# Substitutions in a minibinder against MbtB

The target was phenyloxazoline synthase MbtB from Actinomycetes.

Target sequence: MDKSPNPTEQDLRETLAPLLGIDPAEIDPDANLVVLGLSSLEIMRLISRWRKSGVPAQFDALVAAPTLNGWIAHFAAVTGAPAVESGTGR

Starting binder sequence: SLSGLSPEEKRMLVWTILMIFIWRMFTRIAEENGLGFEENDALSAETAKAYDEAFALIGNPEAMEALLREKIPMPEDAEEAIRQIRAVLAAPN

The predicted pose of the binder on its target:
């Protein structure tokens, strides 16, 4: 009952912006966060912090699509219905 | 399919492969010993360091592969990571 809610788009923008050194509104939601400057240590610490808070962040999914939109979609799926089957072959 | 990837897209796929294999290896070690990343900051830092070292060698694939064989103790896992990275780097544009 004391779990933190999953991050929203605005939560993610506010978390990522200081790490990237840009304004939250300026994050291109399809830009690769690693290319924008997010370090591997920062990613690992974010995922660990989310898991510690009871948010079921999945490392593989987040690093496979390291974009704001990819992370928004991931956190929507782990709070909603089970993932929709859409031809995932992996 | 790996065809049509830009050089930047290839670099990011290599990044993904490295993150998955190195992170999975360290998390299995932590889980087998009853530790999480938040309970072992040194393990988190060693994981990030191993990744950063491997990715810095993307311009020298032979050196990167040697590092992966050194860091990943299960030979089948090391060779699978190497196979996937080679496939990305060899893919046609």
């Amino acid at each position: 009952m004391d779990k933190s809610p999953n991050p929203t788009e605005q939560d993610l923008r506010e978390t990522l912006a200081p790490l990237l050194g840009i304004d939250p509104a300026e994050i291109d939601p399809d830009a690769n966060l690693v290319v924008l400057g997010l370090s591997s240590l920062e990613i690992m610490r974010l995922i660990s912090r989310w898991r510690k808070s009871g948010v079921p962040a999945q490392f593989d999914a987040l690093v496979a699509a390291p974009t704001l939109n990819g992370w928004i979609a991931h956190f929507a799926a782990v709070t909603g219905a089970p993932a929709v089957e859409s031809g995932t072959g992996r | 399919s790996l065809s049509g990837l830009s050089p930047e897209e290839k670099r990011m796929l290599v990044w993904t492969i490295l993150m998955i294999f190195i992170w999975r290896m360290f998390t299995r070690i932590a889980e087998e010993n009853g530790l999480g990343f938040e309970e072992n900051d040194a393990l988190s830092a060693e994981t990030a360091k191993a990744y950063d070292e491997a990715f810095a060698l993307i311009g020298n694939p032979e050196a990167m592969e040697a590092l992966l064989r050194e860091k990943i103790p299960m030979p089948e896992d090391a060779e699978e990571a190497i196979r996937q990275i080679r496939a990305v780097l060899a893919a046609p544009n």

All structures and binding effects described here were predicted by computation, and none was measured in an experiment.

## Design 1: I22A

Ile22, in the binder's first helix, had no consistent contact with the target. With alanine there, the design ranked better than the start and became the working design.

Ala22 only grazed target Met44, but binder Phe26 now packed against that methionine, while binder Arg24 lost its salt bridge to target Asp60. Removing bulk may have let the helix settle differently against the target.

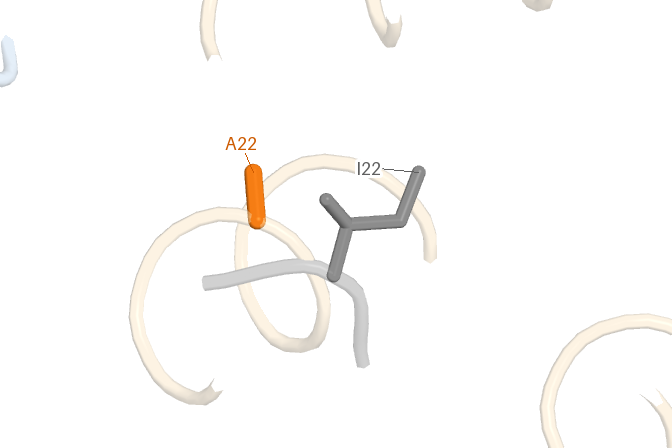
I22A, with the old side chain in gray and the new in orange; target residues, blue in close-ups, were too distant to draw. Dashes in these pictures mark polar contacts in a single prediction; the text goes by what most predictions agree on, which may be fewer bonds.

## Design 2: T16V and W23Y

In the first helix, Thr16 hydrogen-bonded to the backbone of target Val63 and packed against Val63 and Ala64. Binder Trp23 lay against target Met44, Ile47 and Phe59. The double substitution was expected to give a much weaker binder and was dropped.

No reliable binding pose emerged. Valine lacks threonine's hydroxyl, and tyrosine covers less nonpolar surface than tryptophan, so either change could have been responsible.

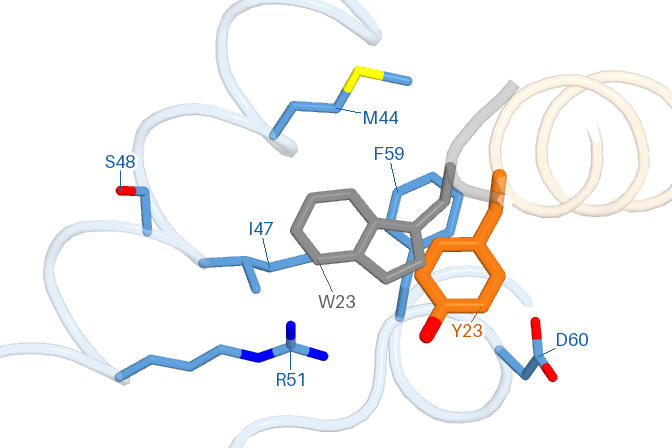
W23Y, with target residues including Met44, Ile47 and Phe59.

## Design 3: F37S

Phe37, in the binder's second helix, lightly brushed target Lys52. Serine in its place ranked far worse, and the working design kept phenylalanine.

The variant could not be placed confidently on the target. So faint a contact did not explain the loss, though the ring may have supported the binder's own fold.

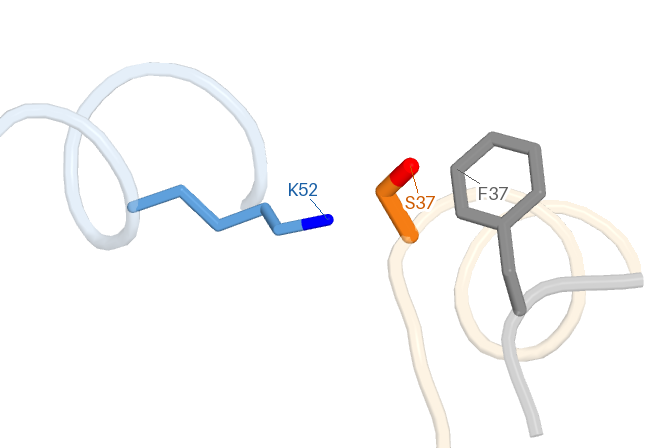
F37S beside target Lys52.

## Design 4: D52E

Asp52, in the second helix, formed a hydrogen bond with target Ser40. The glutamate variant was expected to be a far weaker binder than the working design and was set aside.

Its pose was uncertain. Glutamate keeps the charge but is one carbon longer, which suggested that reach and geometry mattered here.

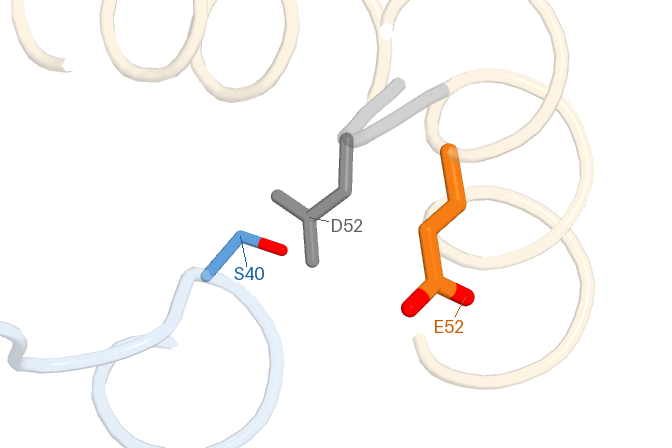
D52E beside target Ser40.

## Design 5: R24L and N40Q

Neither Arg24 in the first helix nor Asn40 in the second held a steady target contact in the working design. Replaced together, they gave a design that ranked far better, and both substitutions were carried forward.

Leu24 and Gln40 made no lasting target contacts either, leaving the gain unexplained. Both residues suit helices and may have steadied the binder, but neither was tested alone.

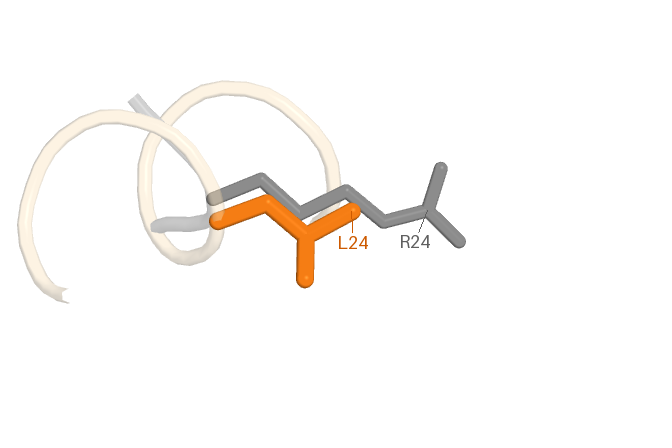
R24L, with no target residue near enough to draw.

## Design 6: A45K

Ala45, in the second helix, rested against target Leu41. Lysine there ranked far below the working design, so alanine stayed.

No dependable complex was predicted. A long, positive side chain may have crowded target Leu41 or been repelled by nearby target Arg45.

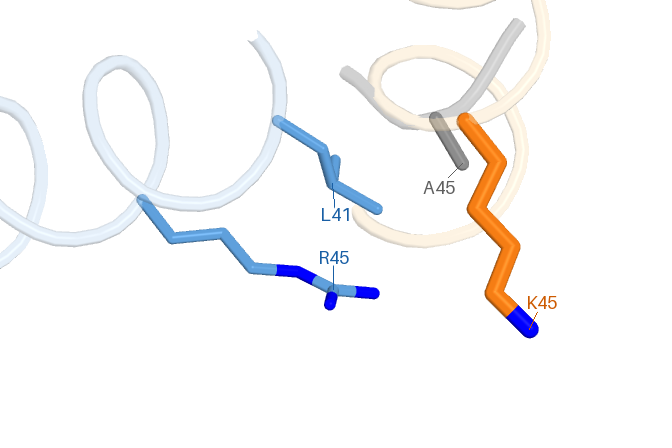
A45K with target Leu41 and Arg45.

## Design 7: A48M

One turn along the same helix, Ala48 packed against target Ser40 and Leu41. With methionine, the design was expected to be a much weaker binder and was discarded.

Its placement on the target was unresolved. An alanine already in contact often leaves little spare room, and methionine was probably too large.

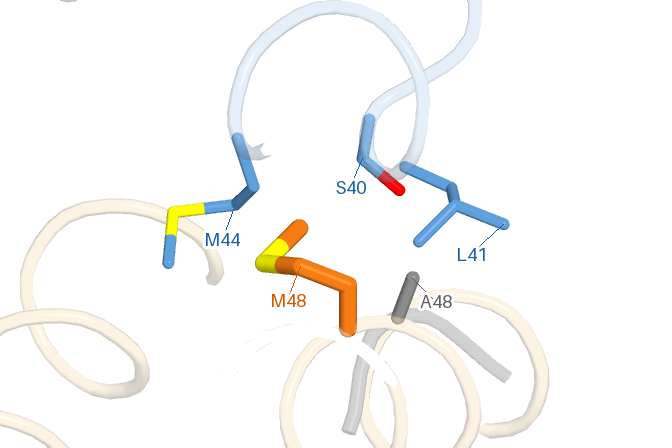
A48M with target Ser40, Leu41 and Met44.

## Design 8: W23F and A45D

Binder Trp23 by now touched target Met44, Ile47, Ser48, Arg51 and Phe59, while binder Ala45 met target Leu41. This pair of substitutions ranked far worse and left the working design unchanged.

There was no trustworthy pose to inspect. Phenylalanine may have covered too little of tryptophan's broad patch, or aspartate may have put an unwelcome charge against the leucine. The two effects could not be separated.

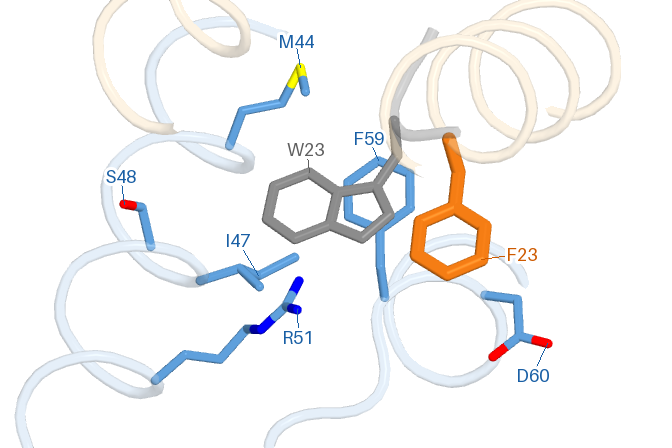
W23F, with target residues including Met44, Ile47, Ser48, Arg51 and Phe59.

## Design 9: D52S

Binder Asp52, the hydrogen-bond partner of target Ser40, was shortened to serine. The result was expected to be a much weaker binder, and aspartate was retained.

The prediction gave no confident arrangement of the two proteins. Serine can form hydrogen bonds, but it may have lacked the reach or charge for this one.

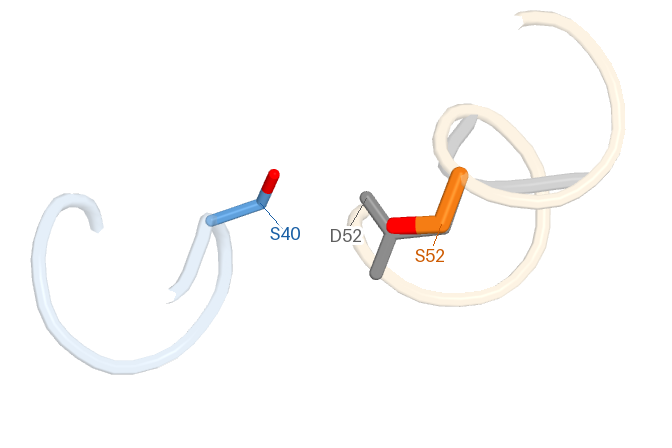
D52S laid onto the earlier design's pose, beside target Ser40.

## Design 10: M19W and T47K

Met19, in the first helix, nestled against target Ser40, Phe59 and Val63. Thr47, in the second, touched target Met44. Against the working design the combination ranked far worse, and neither substitution was kept.

The binding pose was unreliable. A rigid tryptophan might not have fitted where methionine did, and a charged lysine might have suited target Met44 poorly, but the blame could not be assigned to either.

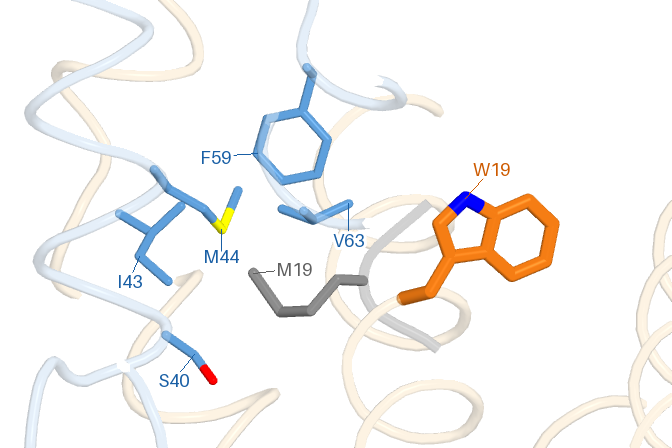
M19W laid onto the earlier design's pose, with target Ser40, Ile43, Met44, Phe59 and Val63.

## Design 11: S44I

Ser44, in the binder's second helix, made only glancing contact with target Leu41 and Met44. The isoleucine variant was expected to be a much stronger binder and became the working design.

Binder Ile44 packed against target Met44. Elsewhere, packing was lost between binder Ile20 and target Val63, and between binder Ala45 and target Leu41. Giving the methionine a nonpolar neighbour in place of a small polar one apparently outweighed those losses.

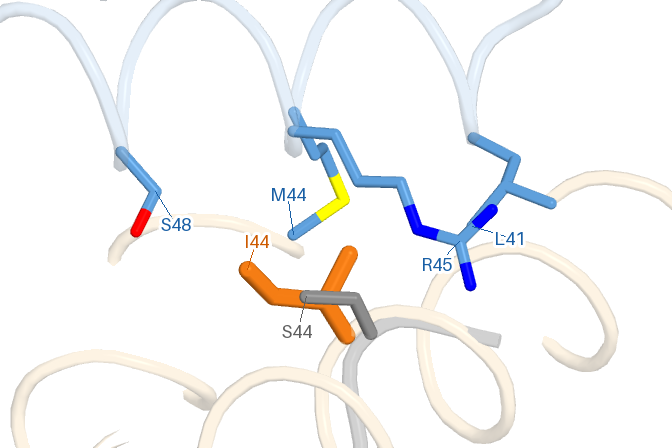
S44I with target Leu41, Met44, Arg45 and Ser48.

## Design 12: M12L

Met12, in the first helix, lay against target Val34. Leucine ranked about the same, so the working design kept methionine.

Leu12 touched target Val35 instead. Trading one nonpolar contact for a similar one plausibly made little difference.

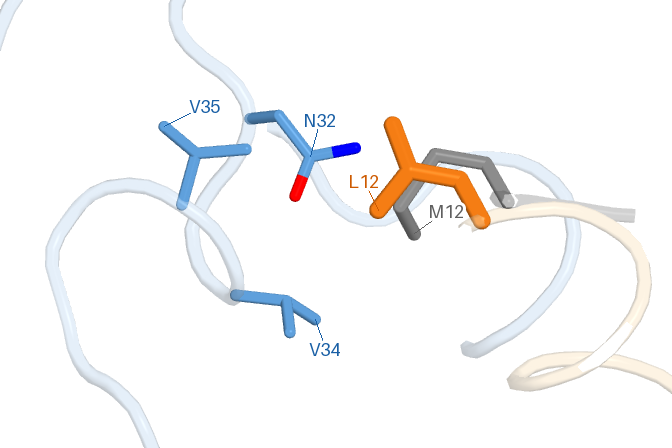
M12L with target Asn32, Val34 and Val35.

## Design 13: M19Y

Binder Met19 contacted target Ser40, Ile43, Phe59 and Val63. Substituting tyrosine gave a design that ranked far worse and was not kept.

Tyr19 hydrogen-bonded to target Ser40 and still packed against Ser40 and Phe59, but lost Ile43 and Val63. Binder Ile20 regained its contact with target Val63. The new hydrogen bond seemed a poor exchange for the nonpolar fit of a flexible methionine.

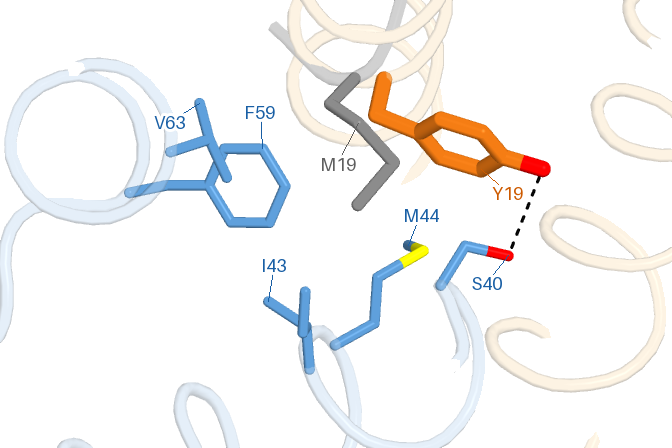
M19Y with target Ser40, Ile43, Met44, Phe59 and Val63.

## Design 14: D52H

Histidine replaced binder Asp52, which was still hydrogen-bonded to target Ser40. This design was expected to be a weaker binder, and the working design stood.

His52 held no steady target contact, although binder Trp15 picked up a hydrogen bond to Ser40. Together with the glutamate and serine results, this suggested that the site favored aspartate's particular combination of length and charge.

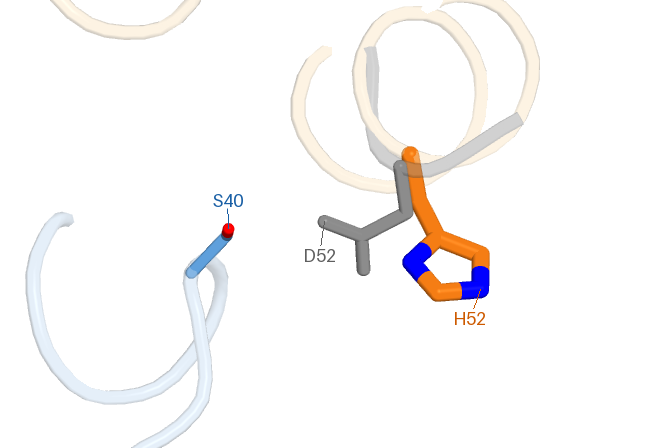
D52H beside target Ser40.

## Design 15: I44F

Binder Ile44 sat against target Met44. With phenylalanine the design ranked worse, so isoleucine remained.

Phe44 reached both Met44 and Ser48 on the target, but binder Phe26 lost its packing against Met44. The ring may have gained contact at its neighbour's expense. Isoleucine appeared to fill this space better than either the smaller serine or the larger phenylalanine.

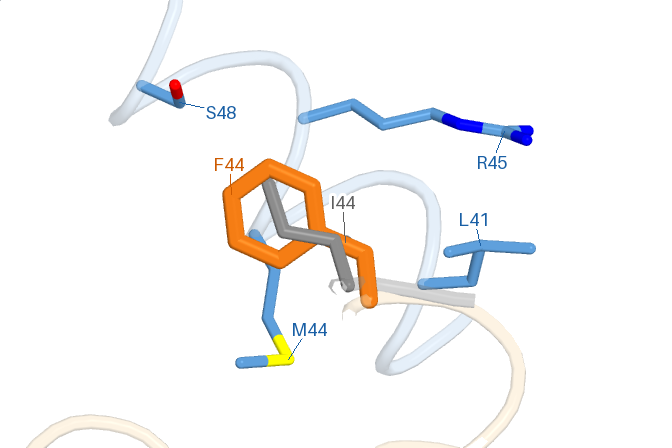
I44F with target Leu41, Met44, Arg45 and Ser48.

## Design 16: A22W and A45E

Binder Ala22 just reached target Met44, and binder Ala45 skimmed target Leu41 and Arg45. Changing both was expected to produce a far weaker binder, and the two alanines were kept.

Trp22 packed against target Ser40 and Met44, and binder Met19 also gained contact with Met44. Glu45 packed against target Arg45 and formed a salt bridge with it, while binder Asp41 lost its own bridge to that arginine. Glutamate may merely have displaced an existing partner, and bulk at position 22 may have undone the benefit of alanine. Neither effect was isolated, but the added contacts did not add up to a better design.

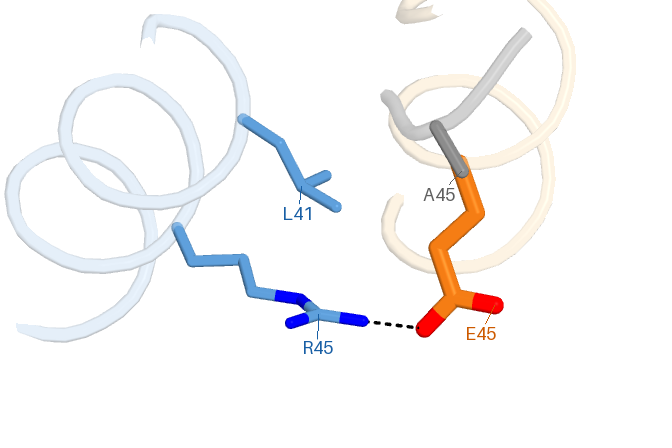
A45E with target Leu41 and Arg45.

## The final design: I22A, R24L, N40Q and S44I

Design 11 was the best overall. It ranked far better than the start, and its interface was predicted with confidence.

Final sequence: SLSGLSPEEKRMLVWTILMIFAWLMFTRIAEENGLGFEEQDALIAETAKAYDEAFALIGNPEAMEALLREKIPMPEDAEEAIRQIRAVLAAPN

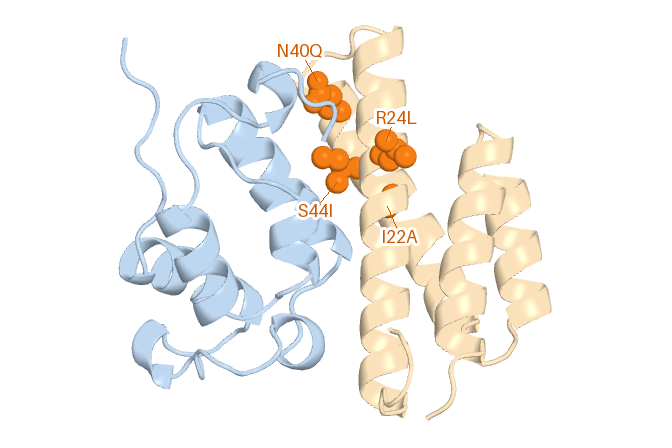
The whole final complex, with the target in pale blue, the binder in pale orange and side chains that differ from the start as orange spheres.

## What this target wants from a binder

The predictions favored broad nonpolar packing from the binder's first helix. Trp15 and Met19 together covered target Val34, Ile43, Phe59 and Val63, while Trp23 spanned the patch around target Ile47. Target Met44 was surrounded by binder Trp23, Phe26, Ile44 and Thr47, with a medium-sized aliphatic side chain preferred at binder position 44. Position 12 accepted methionine or leucine.

Polar contacts completed the favored interface: binder Thr16 with the backbone of target Val63, binder Asp41 with target Arg45 and Arg49, and binder Asp52 with target Ser40. On the binder, the predictions also favored small alanines at 22, 45 and 48, phenylalanine at 37, and the Leu24 and Gln40 pair.

The changes to avoid, by these predictions, were replacing Asp52 or introducing tyrosine at 19, serine at 37, phenylalanine at 44, lysine at 45 or methionine at 48. Smaller rings at 23, acids at 45, tryptophan at 19 or 22, valine at 16 and lysine at 47 appeared only in poorly ranked pairs, so their individual effects remained uncertain.